Client: The target is a cupin from Zoogloeaceae, possibly one domain of the protein. Its site combines hydrophobic strands with acidic loops. How does a binder cover the greasy part without stranding charged groups away from water?

Consultant: We can explore that with a 75-residue helical minibinder. Nothing here has been made or assayed, so structures and outcomes alike are predictions.

Client: The target sequence is: MQGNLYAVEPAIRVEEAFSTLFANPVCRVERIVSFGHASPPGFWYEQDEDEWVVLLVGSAALAFADGRVLDLCAGDWTSLPARCRHRVESVSDDALWLAVHCRADEA

The starting binder, our first working design, is: GLSVAELKRKAVLFIAAMKENGDSSPESIRELERIVDAFVETLRKDKKQGIAGRLKYNSVMSRYIELMEEIEANQ

Here is the predicted structure of the unmutated complex.
């Protein structure tokens, strides 16, 4: 099985697309095609899994509960530990992401 | 019940139809609110979404807020 992350269908350009590329019981790899939508206030979301994410195309800003803002351009990656509260502050109209989710260690 | 992806698509399509038809009826607003509430509830319970969930939330809610502001402005 093989594919190309940059092979985005034109129809996807009218709505965001989220594709699982690989999954097993402990990890999941997802491709995300997203558009620049205004960031509405007040949504803080906590996930149970560790996440590693890379922005392949476009630009974005992530905001964290402690007030820090992380700006990403193409090629930038970051890790997002389980239960880390963050939000997407902004994203460009042409954003392409790869996200890896891994089961977090539990005490 | 419907998945986060199904509810997102349902919300986006319902908003698009209301905008296309100029529909601001109380019945359609109430139905849209039900769809959006179900989407947000389902998304919040799904602890495996990560950044994709945040992007889905922004997508639905920005469209919803834009439509409601347009309806209010036309009253």
């Amino acid at each position: 099985m093989q594919g190309n992350l940059y092979a985005v269908e034109p129809a996807i350009r009218v709505e965001e697309a989220f594709s699982t590329l690989f999954a097993n019981p402990v990890c999941r790899v997802e491709r995300i095609v997203s558009f620049g939508h205004a960031s509405p206030p007040g949504f803080w979301y906590e996930q149970d899994e560790d996440e590693w994410v890379v922005l392949l195309v476009g630009s974005a800003a992530l905001a964290f509960a402690d007030g820090r803002v992380l700006d990403l351009c193409a090629g930038d990656w970051t890790s997002l530990p389980a239960r880390c509260r963050h939000r997407v502050e902004s994203v460009s109209d042409d954003a392409l992401w790869l996200a890896v989710h891994c089961r977090a260690d539990e005490a | 019940g419907l998945s986060v992806a199904e509810l997102k698509r349902k919300a986006v399509l319902f908003i698009a139809a209301m905008k296309e038809n100029g529909d601001s009826s109380p019945e359609s607003i109430r139905e849209l609110e039900r769809i959006v509430d179900a989407f947000v509830e389902t998304l919040r319970k799904d602890k495996k979404q990560g950044i994709a969930g945040r992007l889905k939330y922004n997508s639905v809610m920005s469209r919803y807020i834009e439509l409601m502001e347009e309806i209010e402005a036309n009253q």

One candidate carries Ile51Phe and Lys56Gln. Binder Ile51 sits against target Val53, Leu62, Val88 and Trp97, and binder Lys56 against target Phe18.

Consultant: It ranks about level, so the working design stays. Phe51 also reaches target Leu80 and Ala99, and Gln56 still covers target Phe18. The pocket seems to accept a ring, with no net benefit for this pair.

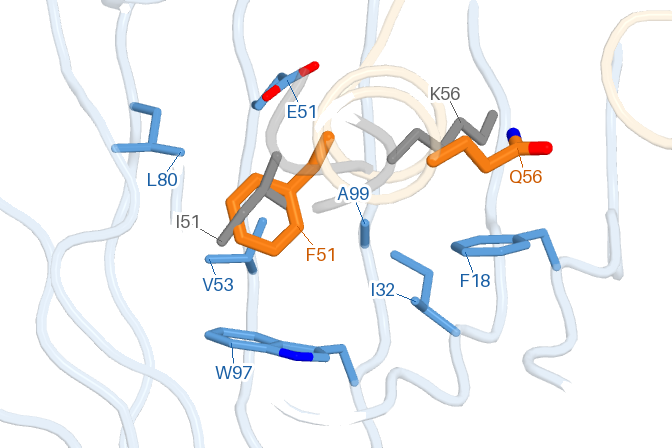
Ile51Phe and Lys56Gln near target Phe18, Val53 and Trp97, with old side chains gray, new ones orange and target residues blue. Throughout, dashed lines are the polar contacts of just the one model drawn; only those that persist from model to model count as bonds in the text.

Client: What about Val12Ile with Ala52Val? Binder Val12 grazes target Glu15, while Ala52 rests on target Phe18 and Ile32.

Consultant: That ranks worse, and no reliable pose emerges. A branched side chain may crowd position 52, though either mutation could be responsible.

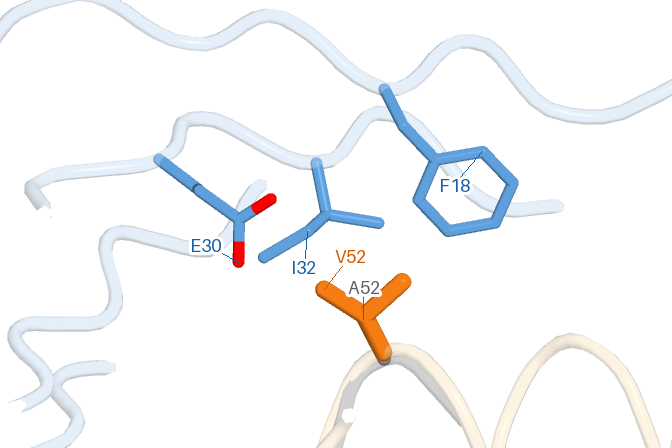
Ala52Val beside target Phe18, Glu30 and Ile32.

Client: Gly50Tyr and Tyr57Leu? The binder's loop glycine lies loosely by target Tyr45, Gln47, Glu51 and His101, and its Tyr57 meets target Pro40 and Phe43.

Consultant: The candidate scores far below the working design, with its placement uncertain. The loop may need glycine's small size and flexibility, and leucine may replace the aromatic ring poorly.

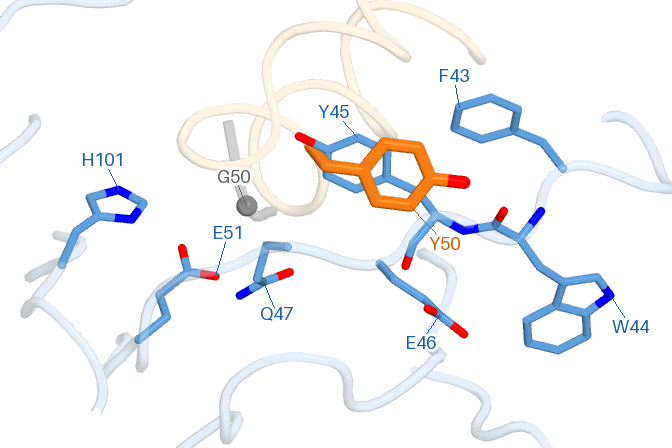
Gly50Tyr, overlaid on the earlier pose, near target Tyr45, Gln47 and His101.

Client: Take Gly50Arg with Gln49Phe. Binder Gln49 lies against target Tyr45 and makes a backbone hydrogen bond with it.

Consultant: These are predicted to destabilize the complex greatly, leaving no trustworthy pose. Even a positive residue near target acids may not fit in place of Gly50, although Phe49 could share the blame.

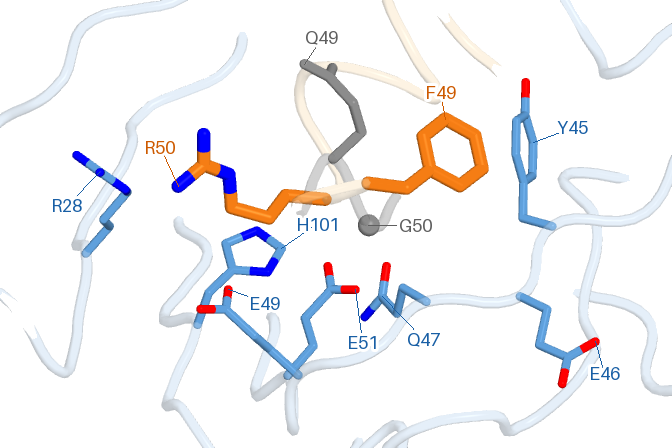
Gly50Arg and Gln49Phe near target Tyr45, Glu49 and Glu51.

Client: And Lys47Leu with Ser59Ala? Binder Lys47 pairs backbone to backbone with target Asp48. Ser59 hydrogen-bonds to target Glu16 and touches His37.

Consultant: Predicted binding is essentially unchanged, and neither is kept. Leu47 preserves the backbone pairing, Ala59 rests on target Glu16, and binder Lys48 gains a salt bridge to target Asp48. Neither original side chain looks essential here.

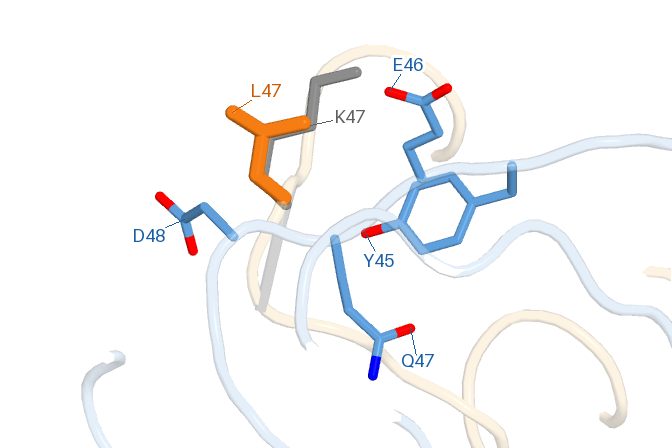
Lys47Leu beside target Gln47 and Asp48.

Client: In the first helix, Lys8Tyr and Arg9His? Binder Lys8 forms salt bridges with target Glu15 and Glu16 and touches Phe18. Arg9 only brushes target Glu15.

Consultant: The pair is predicted to strengthen binding greatly and becomes the working design. Tyr8 lies against target Glu15 and Phe18 and hydrogen-bonds to Glu16, including its backbone. His9 hydrogen-bonds to target Glu15, and binder Val12 settles onto target Val14 and Glu15. Rings that both pack and hydrogen-bond may suit this acidic loop better than flexible cations, whose exposed salt bridges compete with water.

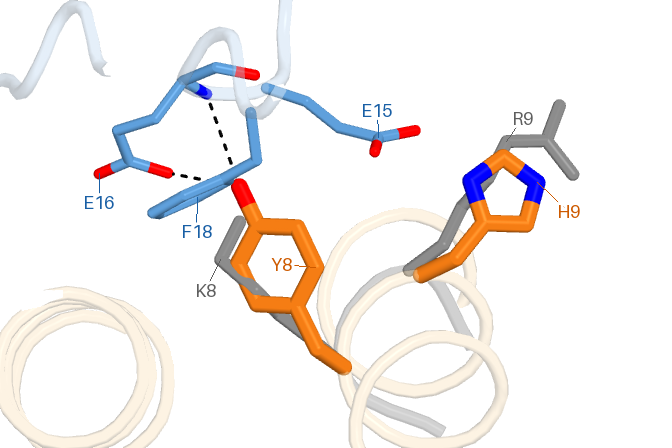
Lys8Tyr and Arg9His by target Glu15, Glu16 and Phe18.

Client: Suppose His9Gln joins Ser59Ala, changing the binder's hydrogen-bond partners for target Glu15 and Glu16.

Consultant: It ranks worse. Gln9 hardly reaches target Glu15, and Ala59 cannot bond to target Glu16. Since Ala59 is tolerated in the earlier pairing, losing the histidine is the likelier cause.

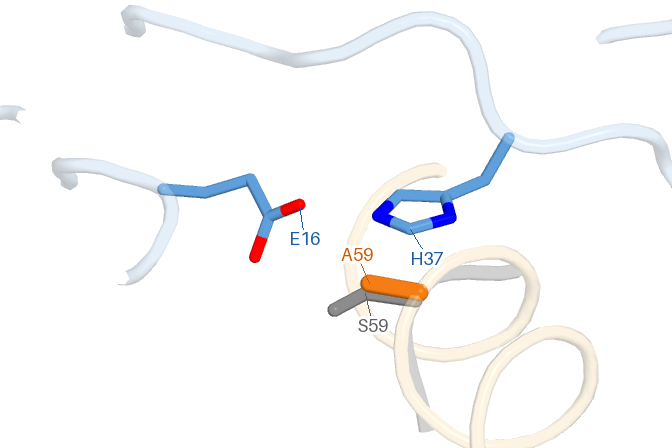
Ser59Ala beside target Glu16 and His37.

Client: How about Leu43Phe and Gln49Glu? Binder Leu43 touches target Phe43, and binder Gln49 leans on target Tyr45.

Consultant: They score about the same, so nothing carries forward. The new phenylalanine contacts target Phe43 and Tyr45, while binder Glu49 keeps the backbone bond but loses its packing. Those effects may cancel.

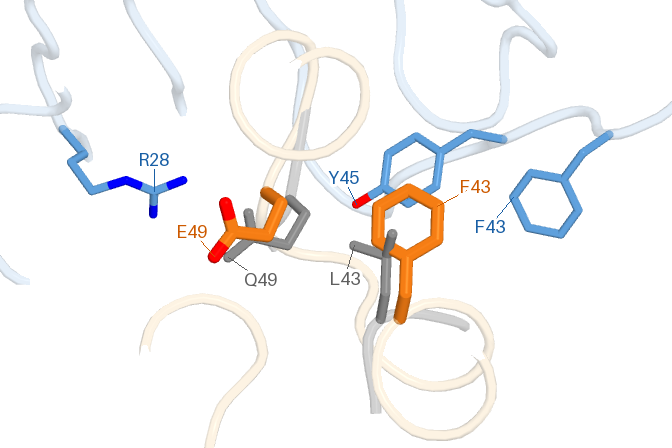
Gln49Glu and Leu43Phe near target Arg28, Phe43 and Tyr45.

Client: Val12Ile with Ala52Leu? Binder Val12 now rests on target Val14 and Glu15, and Ala52 on target Phe18 and Ile32.

Consultant: This ranks far worse. Leu52 retains both neighbors, but binder Leu55 loses them, and Ile12 scarcely touches its own. Extra bulk at 52 may prop the helix away, though Ile12 is a suspect too.

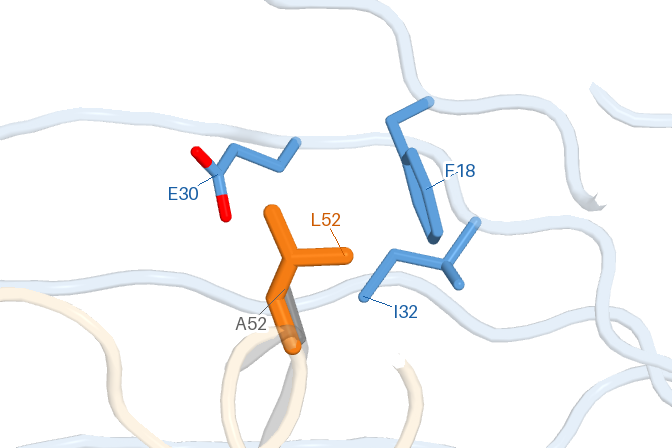
Ala52Leu against target Phe18, Glu30 and Ile32.

Client: Consider Ile51Lys and Ala52Trp. In this working design, binder Ile51 contacts target Glu51, Val88 and Trp97, next to where Ala52 sits.

Consultant: A large weakening of binding is predicted, with no dependable pose. Plausibly, lysine brings charge into a mostly hydrophobic pocket while tryptophan overfills the alanine's space.

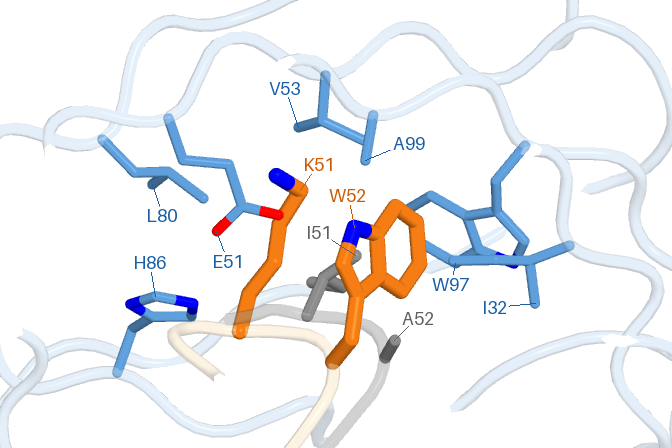
Ile51Lys and Ala52Trp, overlaid on the earlier pose, near target Ile32, Val53 and Trp97.

Client: Ala52Lys with Leu55Glu? Binder Leu55 shares target Phe18 and Ile32 with Ala52, and also touches target Ser34, Val88 and Trp97.

Consultant: It falls far below the working design and has no convincing placement. Stripping water from charged groups is costly, which probably makes this greasy surface a poor home for them.

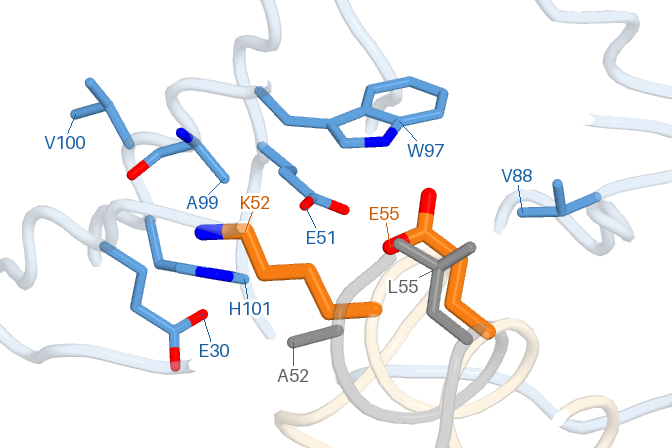
Leu55Glu and Ala52Lys, overlaid on the earlier pose, near target Glu30, Val88 and Trp97.

Client: What of Ala16Asn and Arg44Val? Binder Ala16 skims target Val14, and Arg44 lies on target Phe43.

Consultant: That candidate ranks worse. Both positions keep similar contacts, though binder Val12 slips off target Val14. The contacts offer little explanation, but both new residues are poorer helix formers.

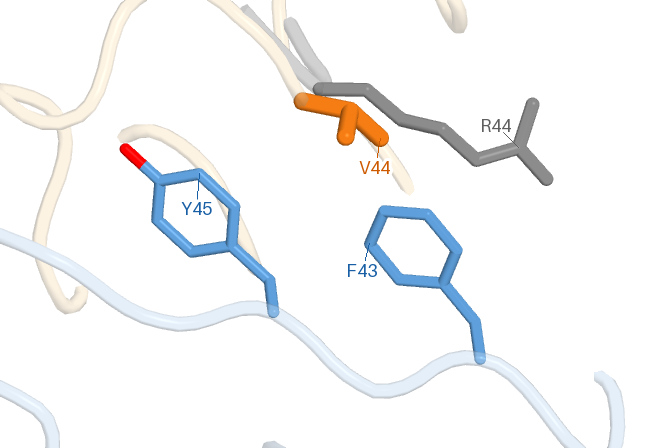
Arg44Val near target Phe43 and Tyr45.

Client: Then Tyr8Lys with Ala16Ile? Binder Tyr8 spans target Glu15, Glu16 and Phe18, while Ala16 is at the fringe by target Val14.

Consultant: Binding is predicted to weaken. Lys8 regains its salt bridges, but Ile16 finds no lasting contact and binder His9 and Val12 lose packing. Tyrosine may help seat the whole helix.

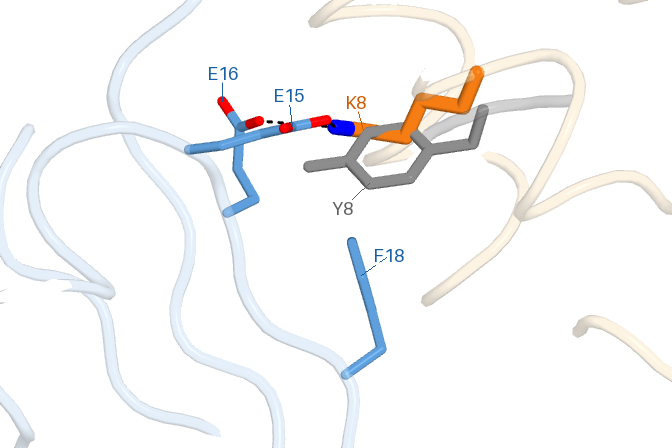
Tyr8Lys by target Glu15, Glu16 and Phe18.

Client: And Tyr8His with Lys47Tyr, changing that same ring and the binder residue paired with target Asp48?

Consultant: It scores far below the working design. Tyr47 keeps the backbone pairing. His8 still bonds to target Glu16 but loses that residue's backbone and target Phe18. The smaller ring may not span the patch, although its effect isn't isolated.

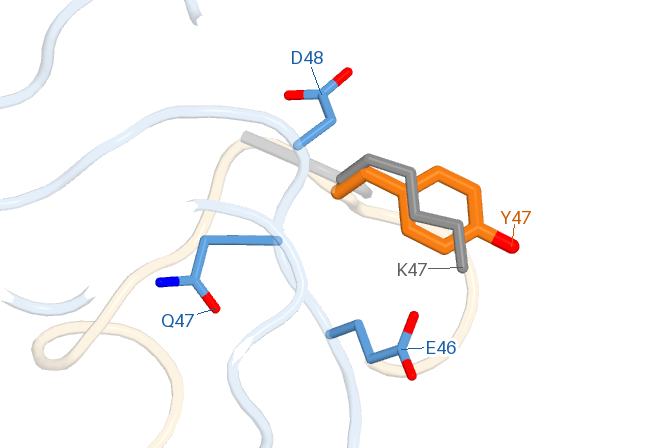
Lys47Tyr beside target Glu46, Gln47 and Asp48.

Client: Arg54Ala and Lys56Arg? Binder Arg54 hydrogen-bonds to target Tyr45, Gln47 and His86, and Lys56 rests on target Phe18.

Consultant: Together they are predicted to stabilize the complex greatly, and both enter the working design. Ala54 just brushes target Tyr45 and Val88, and Arg56 stays on target Phe18. Binder Asn58 and Ser62 gain hydrogen bonds to target His37. Perhaps confining Arg54 costs more than its bonds repay, or Arg56 covers the ring better. The credit can't be divided.

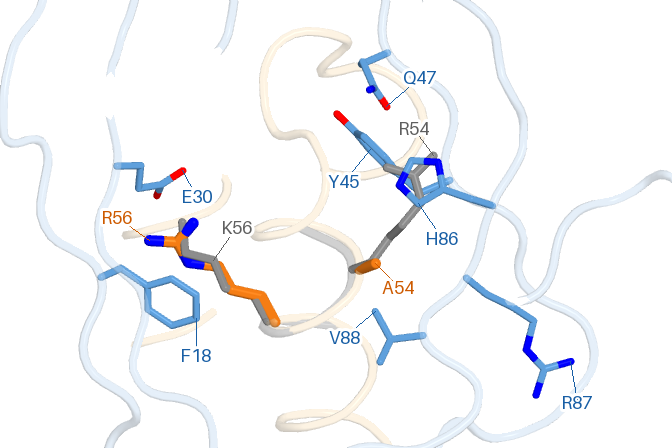
Arg54Ala and Lys56Arg near target Phe18, Tyr45, Gln47 and His86.

Client: What happens with Asp46Tyr and Lys47Leu? Binder Asp46 has a backbone hydrogen bond with target Tyr45, and Lys47 runs along target Gln47 and Asp48.

Consultant: They rank far worse, with no credible pose. Leu47 is tolerated in an earlier background, so suspicion falls on Tyr46, which may distort the binder's loop.

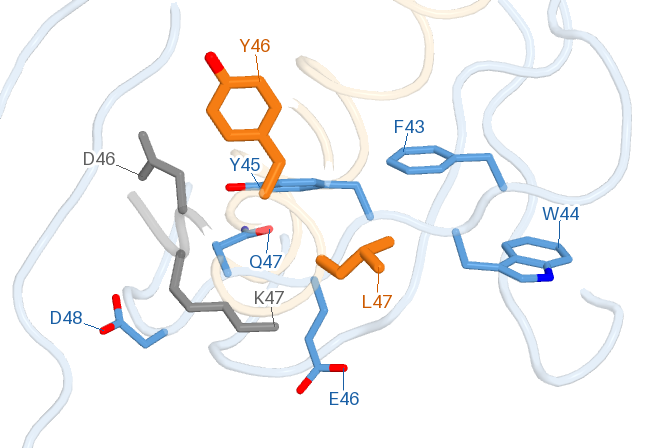
Lys47Leu and Asp46Tyr, overlaid on the earlier pose, near target Tyr45, Gln47 and Asp48.

Client: Lys48Phe with Ile51Trp? Binder Lys48 has a salt bridge to target Glu49 and a backbone bond with target Arg28. Ile51 fills the pocket by target Val88 and Trp97.

Consultant: Predicted binding weakens sharply. Trp51 reaches more of the pocket, including target Leu62 and Leu80, but Phe48 holds nothing steadily, and binder Leu43 and Arg44 leave target Phe43. The lost salt bridge, or a ring large enough to shift the binder, could explain it.

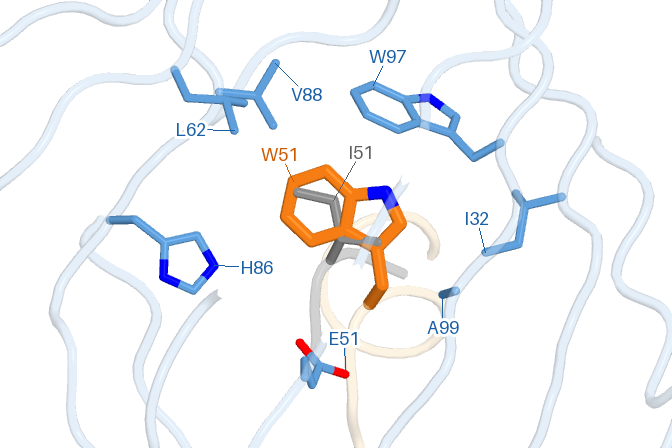
Ile51Trp among target Ile32, Leu62, His86 and Trp97.

Client: How do Tyr8His and Tyr57Gln fare? Binder Tyr8 bridges target Glu15, Glu16 and Phe18, and Tyr57 covers target Pro40 and Phe43.

Consultant: They rank worse. His8 keeps only target Phe18 and Gln57 only target Phe43, which binder Leu43 and Arg44 no longer touch. Each replacement seems to cover less than tyrosine does.

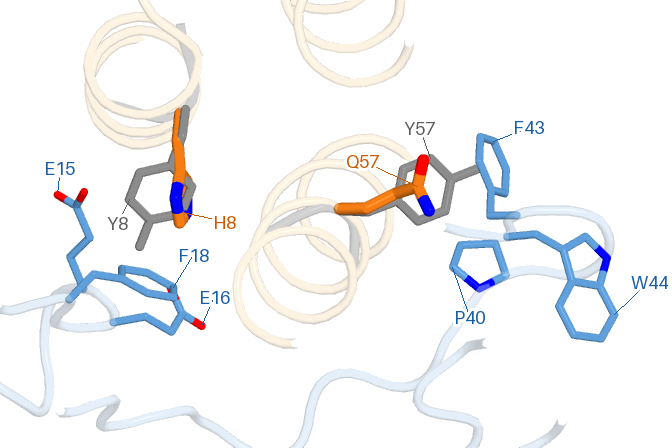
Tyr8His and Tyr57Gln near target Glu16, Phe18, Pro40 and Phe43.

Client: Which design comes out best overall?

Consultant: The one carrying Lys8Tyr, Arg9His, Arg54Ala and Lys56Arg. It ranks far better than the start, and its interface is predicted with confidence.

Its sequence is: GLSVAELYHKAVLFIAAMKENGDSSPESIRELERIVDAFVETLRKDKKQGIAGALRYNSVMSRYIELMEEIEANQ

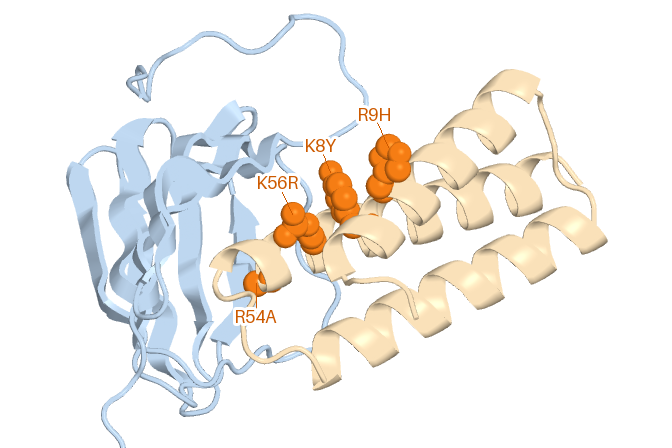
The final complex, with the target pale blue, the binder pale orange and side chains that differ from the start as orange spheres.

Client: So what does this target want from a binder?

Consultant: The predictions favor hydrophobic side chains of moderate size on the target's strands: binder Ile51 and Leu55 against Val88 and Trp97, with a small Ala52 over Phe18 and Ile32. At target Glu15 and Glu16, they favor rings that hydrogen-bond, namely binder Tyr8 and His9. They also favor binder Ala54 together with Arg56, and Tyr57 over target Pro40 and Phe43. The binder's loop does well with Asp46, Lys48 and Gly50, keeping its backbone bonds and the salt bridge to target Glu49.

They argue against charge at binder positions 51 and 55, anything larger at 50 or 52, and giving up Tyr8. Since mutations come in pairs, each single-position preference is an inference. Extra contacts alone are a poor guide, as they can come with a loss of fit elsewhere.